Scientist: The target is a RelE/StbE family addiction module toxin: MFSKKYRLSYLPLFYEDLDEKVTYIAEKLKNPKAANDLLDKVESAIMERLPVAESFEPYHSVRERRYSYYRIYVDNYIIYYVVIDDDPNDLVMEVRRFLYNGQNRDNMV

The starting nanobody, numbered sequentially along its chain, is: QVQLQESGGGSVQAGGSLTLSCAASGYNFRLNVVGWFRQAPGKENEGVAAIRLFGGDTTYADSVKGRFTISRDNAKDTVYLRMNSLKPEDTAIYYCASTKGFDGRASEYEYWGQGTQVTVSS

Backbone model:
Amino acid sequence: MFSKKYRLSYLPLFYEDLDEKVTYIAEKLKNPKAANDLLDKVESAIMERLPVAESFEPYHSVRERRYSYYRIYVDNYIIYYVVIDDDPNDLVMEVRRFLYNGQNRDNMV
Amino acid sequence: QVQLQESGGGSVQAGGSLTLSCAASGYNFRLNVVGWFRQAPGKENEGVAAIRLFGGDTTYADSVKGRFTISRDNAKDTVYLRMNSLKPEDTAIYYCASTKGFDGRASEYEYWGQGTQVTVSS
């Protein structure tokens, strides 16, 4: 009956990934509007996923991992997160990386 | 470069309310931790509240929990501090500050506003 609730958390590396991409768009491509639009999309994508964090197909590598990785597609980028369920009364959606789509980055996540 | 400007300070009676605003510009403001700090006469600068990336990640000093609320309006590049149930000990100059990252210790904030006075009378 009740939906699960997840606490949102971010790794430092996610902020670094995001800052790198938006700074490149705003400063190198001289397009601050596109940088702000990307930030809007990222925020919306994360907040929309939060109540349903485990309702999507996990991203599986060939390696066994403690937590399944999940992906959110935003434009040409992927947001990677995990769900930390060690304590069933404190579920965490932990956002870890923001990387370009189509790159093979299994060992980066 | 981020520039910050506080507004909304003033004088109120104890038990009253004020809302402070911190206006900024630039895409990088949205990635920054934004904090409110205050300095009362004869006291050291004190962290009051901070808000991090994407809205809901807030922290508060114990002395203001339940009375103050920090919020962010990204469309206006503005952070607010709604102060309710004000006490004379809340009298201070309030500063908005921002920096990249997650840790909001005062020594790590890169950009500071000029401050706005809040005075709470008995």

Colleague: The structures are computer models, so read every effect on binding as a prediction rather than a measurement.

Scientist: How does the R30F+L31Y mutant compare with the starting design in affinity?

Colleague: It is predicted to fall far short. In the binder's CDR1, R30 makes salt bridges with target D40 and E43, while L31 rests against target L18, D19 and L39. The mutant finds no reliable binding position. Lost charge or added bulk could be responsible, but the pair doesn't separate them.

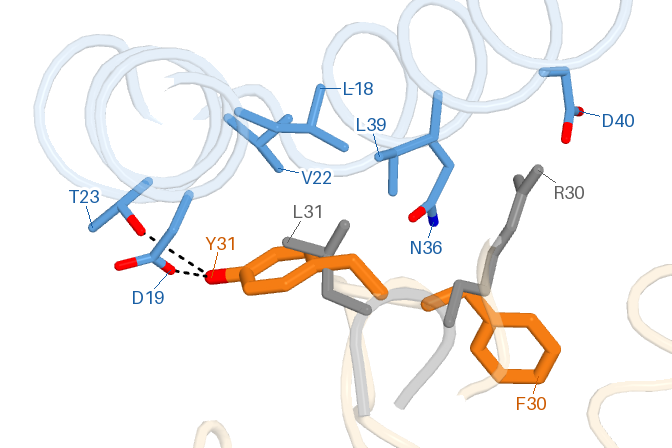
R30F+L31Y is shown near target L18, L39 and D40, with old side chains gray, new ones orange and target residues blue. These views use one predicted model apiece and draw its polar contacts as dashes; only those that persist from model to model count as bonds in the text.

Scientist: If the binder carried F102L, would binding get stronger?

Colleague: No, predicted binding stays about the same. In CDR3, the phenylalanine lies against target L11, P12 and Y15, and leucine keeps the last two. The ring seems dispensable, and the starting design remains the incumbent.

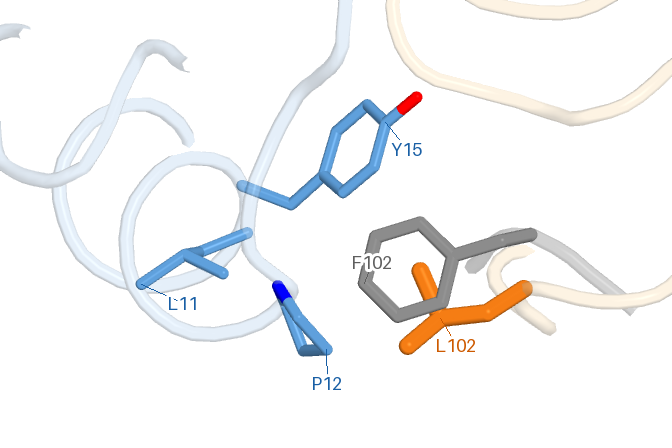
F102L is shown with target L11, P12 and Y15.

Scientist: Is G55L a gain or a loss?

Colleague: A predicted gain, making it the new incumbent. This CDR2 glycine only grazes target E43, whereas leucine reaches target L8, Y10, E43, I46 and M47, probably burying greasy surface that glycine leaves open. In the binder's framework, R72 gains a salt bridge to E43 as N74 loses its hydrogen bond there.

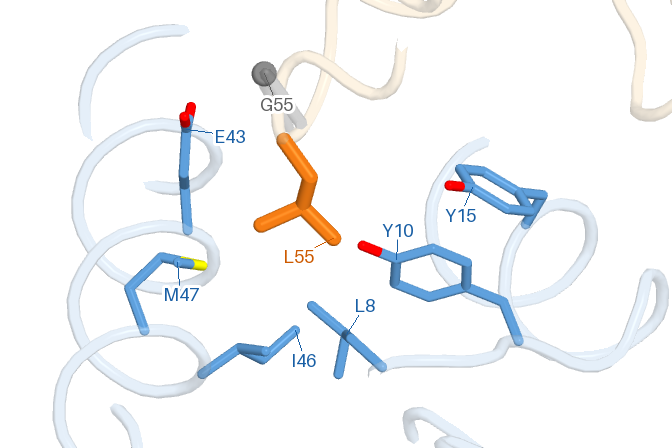
G55L is shown with target L8, Y10, E43, I46 and M47.

Scientist: Is binding worse or better with N28V?

Colleague: Neither, in the model, so the incumbent stays. The CDR1 asparagine's hydrogen bond to target T23 gives way to a backbone hydrogen bond to target N36. That kind of bond needs no particular side chain, which may explain the tolerance.

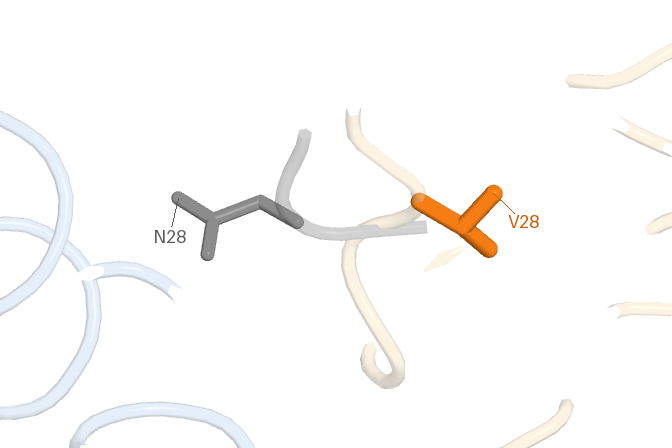
N28V is shown with the old binder laid onto the new pose.

Scientist: Which way does Y27G shift affinity?

Colleague: Neither way; it is likely unchanged, and the edit is left behind. The CDR1 tyrosine leans on target A26 and E27, while glycine makes no lasting contact. Those tyrosine contacts apparently contribute little in this design.

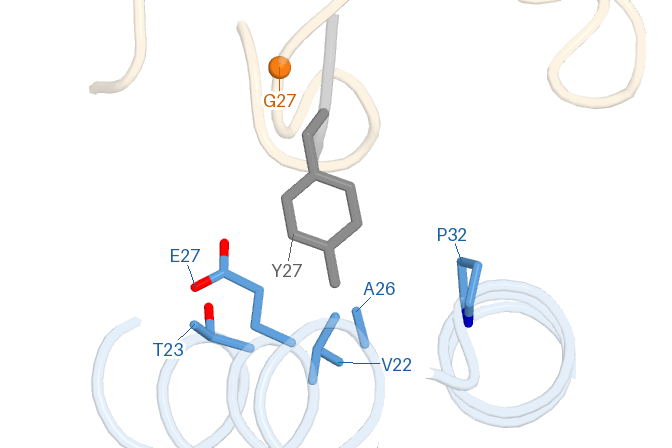
Y27G is shown near target V22, A26 and E27.

Scientist: How does R52K+F54W measure up to the incumbent?

Colleague: It falls far short in the prediction. In CDR2, R52 rests on target Y15, and F54 nestles among target F14, Y15, L18, L39, V42, E43 and I46. The mutant has no convincing placement. Tryptophan may be too large for that mostly hydrophobic site, though lysine could share the blame.

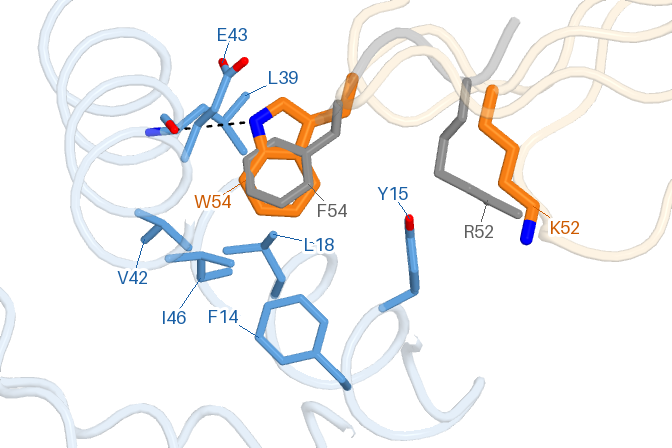
R52K+F54W is shown with target F14, Y15, L18, L39 and V42.

Scientist: Would G101A+F102L strengthen binding?

Colleague: Yes, it is predicted to, and both edits join the incumbent. CDR3 position 101 has no stable target contact before or after, and 102 loses its hold on target P12 and Y15. The new contacts are in CDR1: N28 bonds through backbone to target N36, and F29 meets target T23 and A26. F102L alone was neutral in the starting design, so alanine may help by restricting the loop, but it is never tried alone.

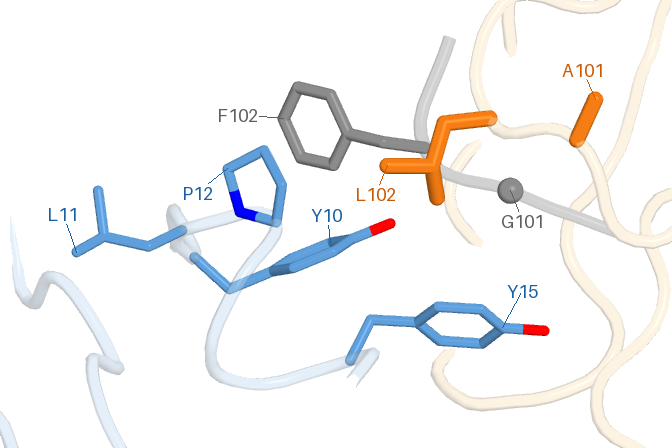
G101A+F102L is shown with target Y10, L11, P12 and Y15.

Scientist: Does R52V count as a gain or a loss?

Colleague: A predicted loss. The binder's long arginine lies against target Y15, which the short valine hardly reaches. Those recent CDR1 contacts also disappear, so the cost may extend beyond CDR2.

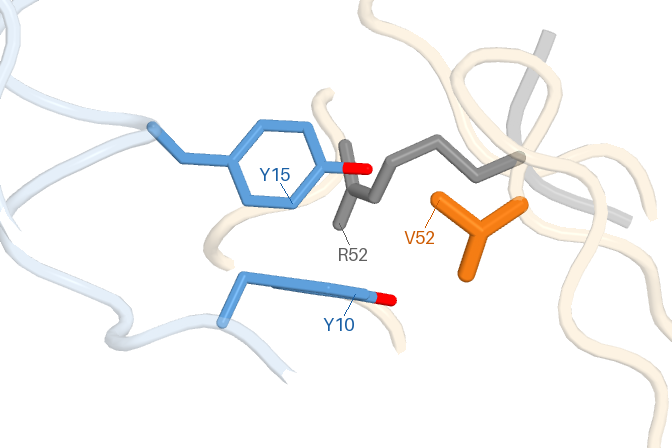
R52V is shown with target Y10 and Y15.

Scientist: Is binding better or worse with F54R?

Colleague: Far worse, by prediction. The binder's ring sits among target F14, L18, L39, V42 and E43, and with arginine the model cannot settle on a complex. Burying a charge among those hydrophobic side chains is probably costly, even with a glutamate nearby.

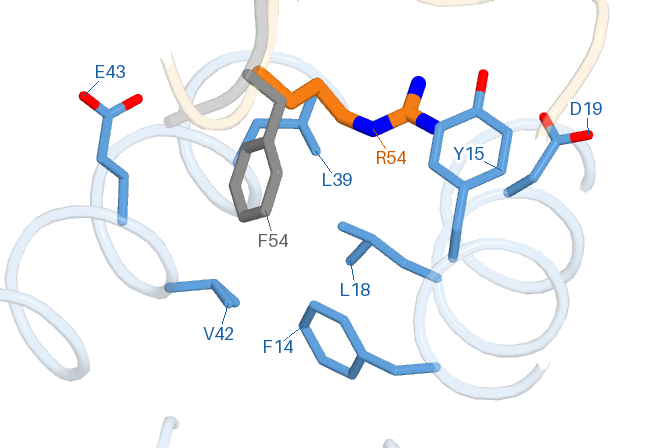
F54R is laid onto the earlier design's pose, near target F14, L18, L39 and E43.

Scientist: In which direction does L31V move affinity?

Colleague: Downward; it likely drops. The binder's leucine spans target L18, D19 and L39, while valine keeps the first two and loses L39. Being hydrophobic seems insufficient here without leucine's reach.

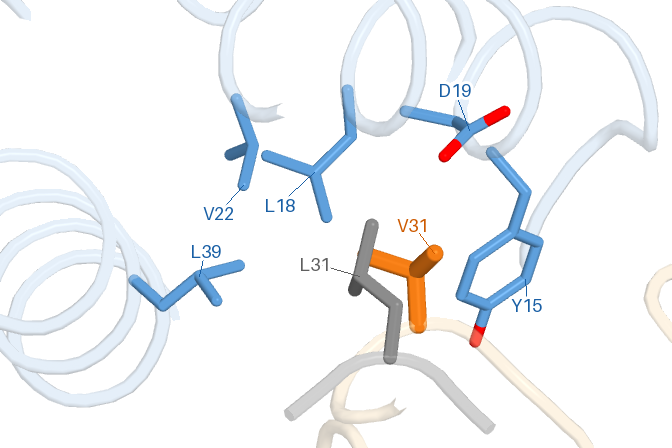
L31V is shown with target L18, D19 and L39.

Scientist: How does F29G+L31M compare with the incumbent?

Colleague: Its predicted affinity is far lower. Binder F29 covers target V22, T23, A26 and L39, but glycine only brushes target P32. Methionine holds none of L31's contacts, and the binder shifts position. Either a looser CDR1 or the loss of leucine's shape could explain it.

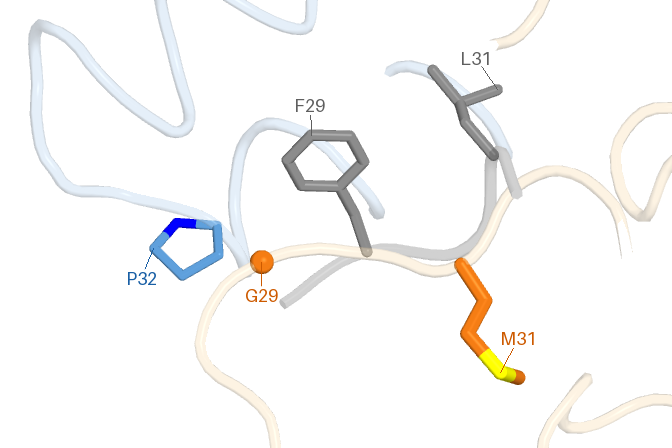
F29G+L31M is shown near target P32, with the old binder laid onto the new pose.

Scientist: If the binder carried L31S+L55F, would it bind more tightly?

Colleague: No, predicted binding weakens sharply, with no dependable docking arrangement. Small, polar serine replaces the leucine against target L18 and L39, while a rigid ring replaces the leucine against target E43 and M47. Disturbing both hydrophobic contacts may be too much, though each edit's share is unknown.

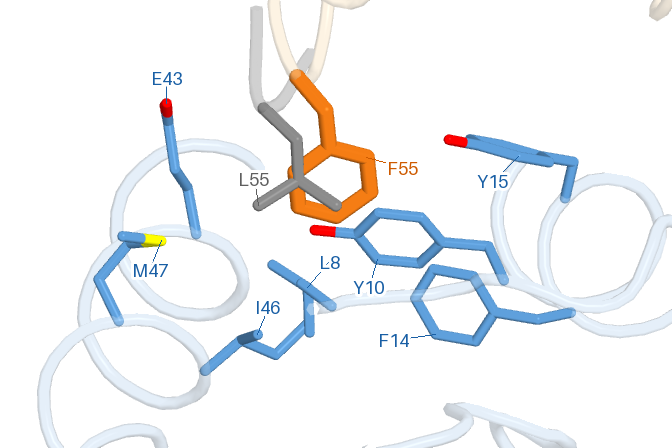
The L55F edit is shown with target L8, Y10, E43 and M47.

Scientist: Is L53K+F54V a gain or a loss?

Colleague: A large predicted loss, leaving no trustworthy pose. The binder's L53 only skims target E43, whereas its F54 fills the space by target F14, L18 and V42. Valine probably underfills that space, but lysine's added charge could matter too.

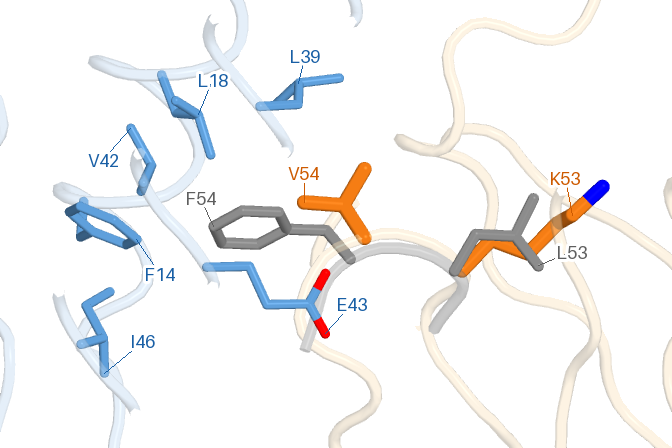
L53K+F54V is shown with target F14, L18, V42 and E43.

Scientist: Is binding worse or better with F29D+F54L?

Colleague: Much worse in the model, which finds no clear way to seat the binder. Aspartate brings a charge where F29 meets target V22, A26 and L39, and leucine removes the ring beside target F14 and L18. Either could plausibly hurt.

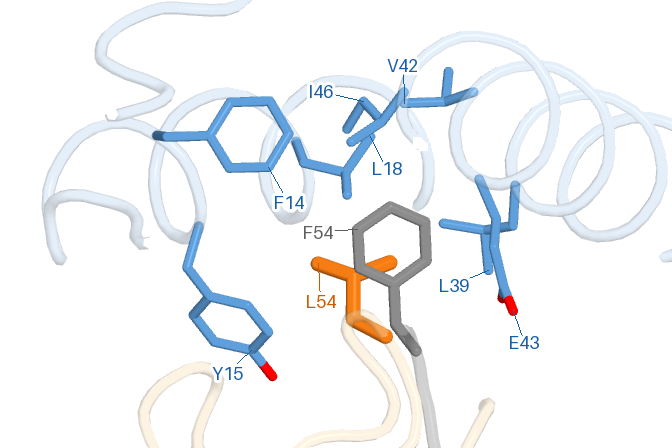
The F54L edit is laid onto the earlier design's pose, near target F14, L18 and L39.

Scientist: Predict which way R30N shifts affinity.

Colleague: Downward; it likely falls. In the incumbent, R30 lies against target N36 and shares a backbone hydrogen bond with it. Asparagine makes only glancing contact with target N36, L39 and D40. Arginine's length and charge probably suit this acidic edge better.

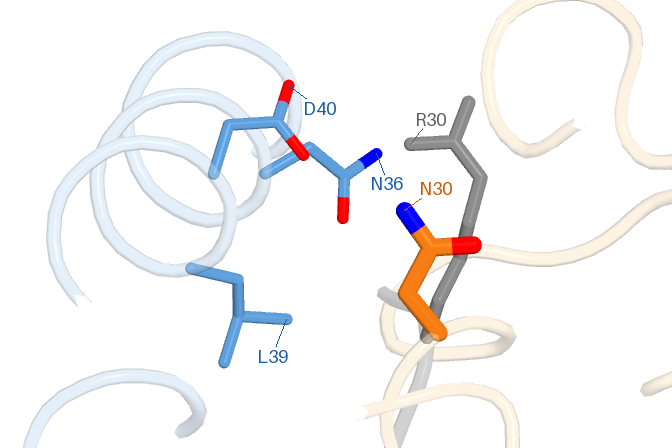
R30N is shown with target N36, L39 and D40.

Scientist: How does the F29P mutant compare with the incumbent?

Colleague: It is predicted to outperform it by a wide margin, and takes its place. Proline gives up the ring's contacts with target V22, T23, A26 and L39, and scarcely meets target N36. Meanwhile binder Y27 gains contact with N36, and binder R30 with target D40. Contacts alone hardly explain so large a gain; proline may hold CDR1 in a favorable shape.

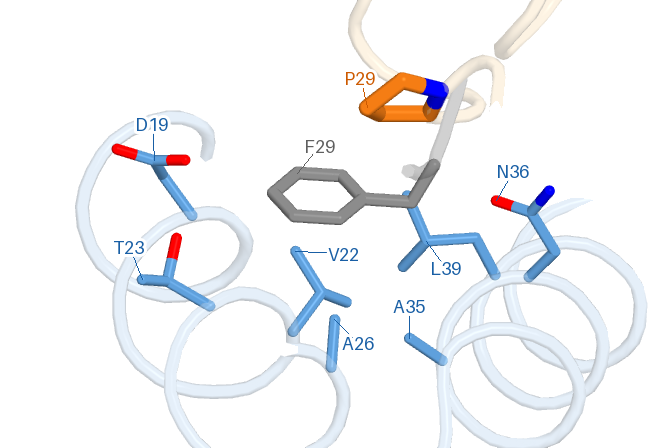
F29P is shown near target V22, A26, N36 and L39.

Scientist: Would binding get stronger with Y27F+L31E?

Colleague: No, it is expected to weaken greatly. Binder Y27 touches target A26, P32 and N36, and binder L31 touches target Y15, L18, D19 and L39. Neither replacement keeps a steady contact, and the binder moves. Glutamate seems ill suited to leucines and an aspartate, though losing tyrosine's hydroxyl may also count.

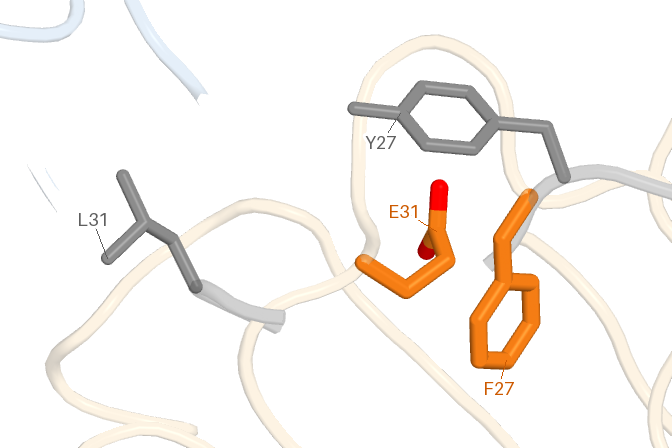
Y27F+L31E is shown with the old binder laid onto the new pose.

Scientist: Is L55F on its own a gain or a loss?

Colleague: A predicted loss. The binder's leucine contacts target L8, E43 and M47, with a backbone hydrogen bond to E43. Phenylalanine instead lies against target Y10, F14 and Y15. The new aromatic neighbors apparently don't make up for leaving leucine's site.

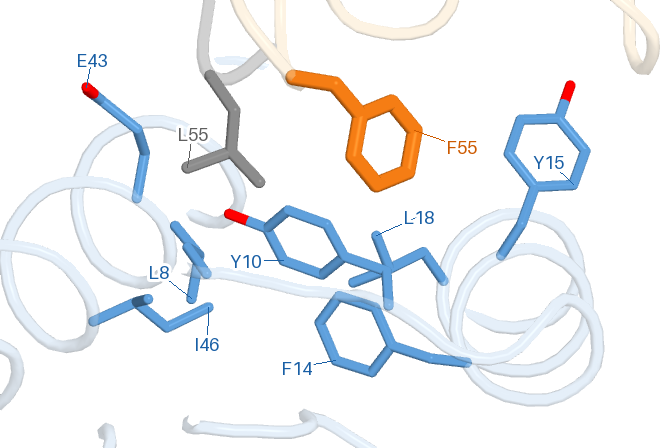
L55F is shown with target L8, Y10, F14, Y15 and E43.

Scientist: Is binding better or worse with L31Q?

Colleague: Far worse, as modeled. Glutamine retains none of the leucine's contacts with target Y15, L18, D19 and L39, and the binder slides into a different position. Even without a charge, a polar side chain seems unable to anchor here.

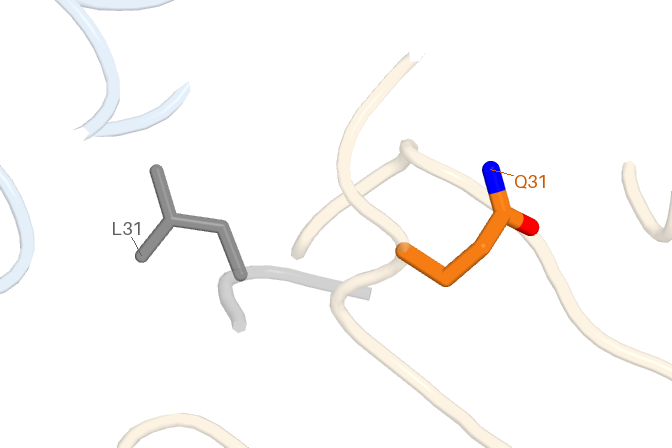
L31Q is shown with the old binder laid onto the new pose.

Scientist: Which design comes out best overall?

Colleague: The one carrying F29P+G55L+G101A+F102L, predicted to bind far better than the start, with a confidently modeled interface. Its sequence is: QVQLQESGGGSVQAGGSLTLSCAASGYNPRLNVVGWFRQAPGKENEGVAAIRLFLGDTTYADSVKGRFTISRDNAKDTVYLRMNSLKPEDTAIYYCASTKALDGRASEYEYWGQGTQVTVSS

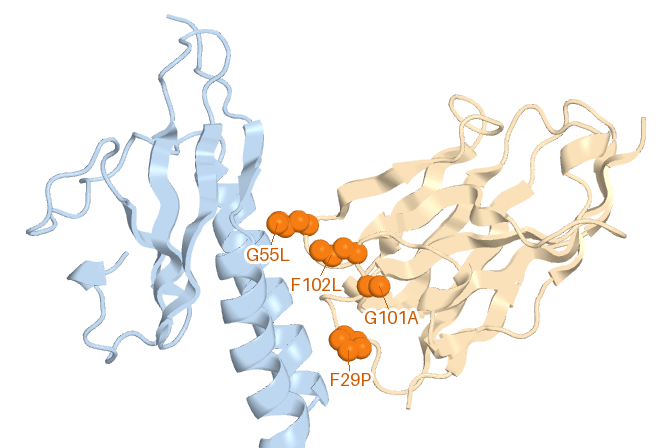
The final complex shows the target in pale blue, the binder in pale orange and the side chains that differ from the start as orange spheres.

Scientist: What does this target want from a binder?

Colleague: The predictions favor well-fitted hydrophobic side chains against its helices. On the binder, that means leucine at 31 for target Y15, L18 and L39, phenylalanine at 54 for target F14, L18, L39 and V42, and leucine at 55 for target L8 and M47.

Around that core they favor arginines: binder R30 by target N36 and D40, and R52, whose shortening costs its contact with target Y15. Framework R72 pairs with target E43, though it is never varied. Proline at 29 and the A101 and L102 pair are also favored, perhaps for loop shape, while 27 and 28 look tolerant in an earlier design.

Going by the predictions, avoid a shorter or polar residue at 31, arginine at 54 and phenylalanine at 55. Every other replacement at 31 or 54 also fares badly in the models, though always alongside a second edit.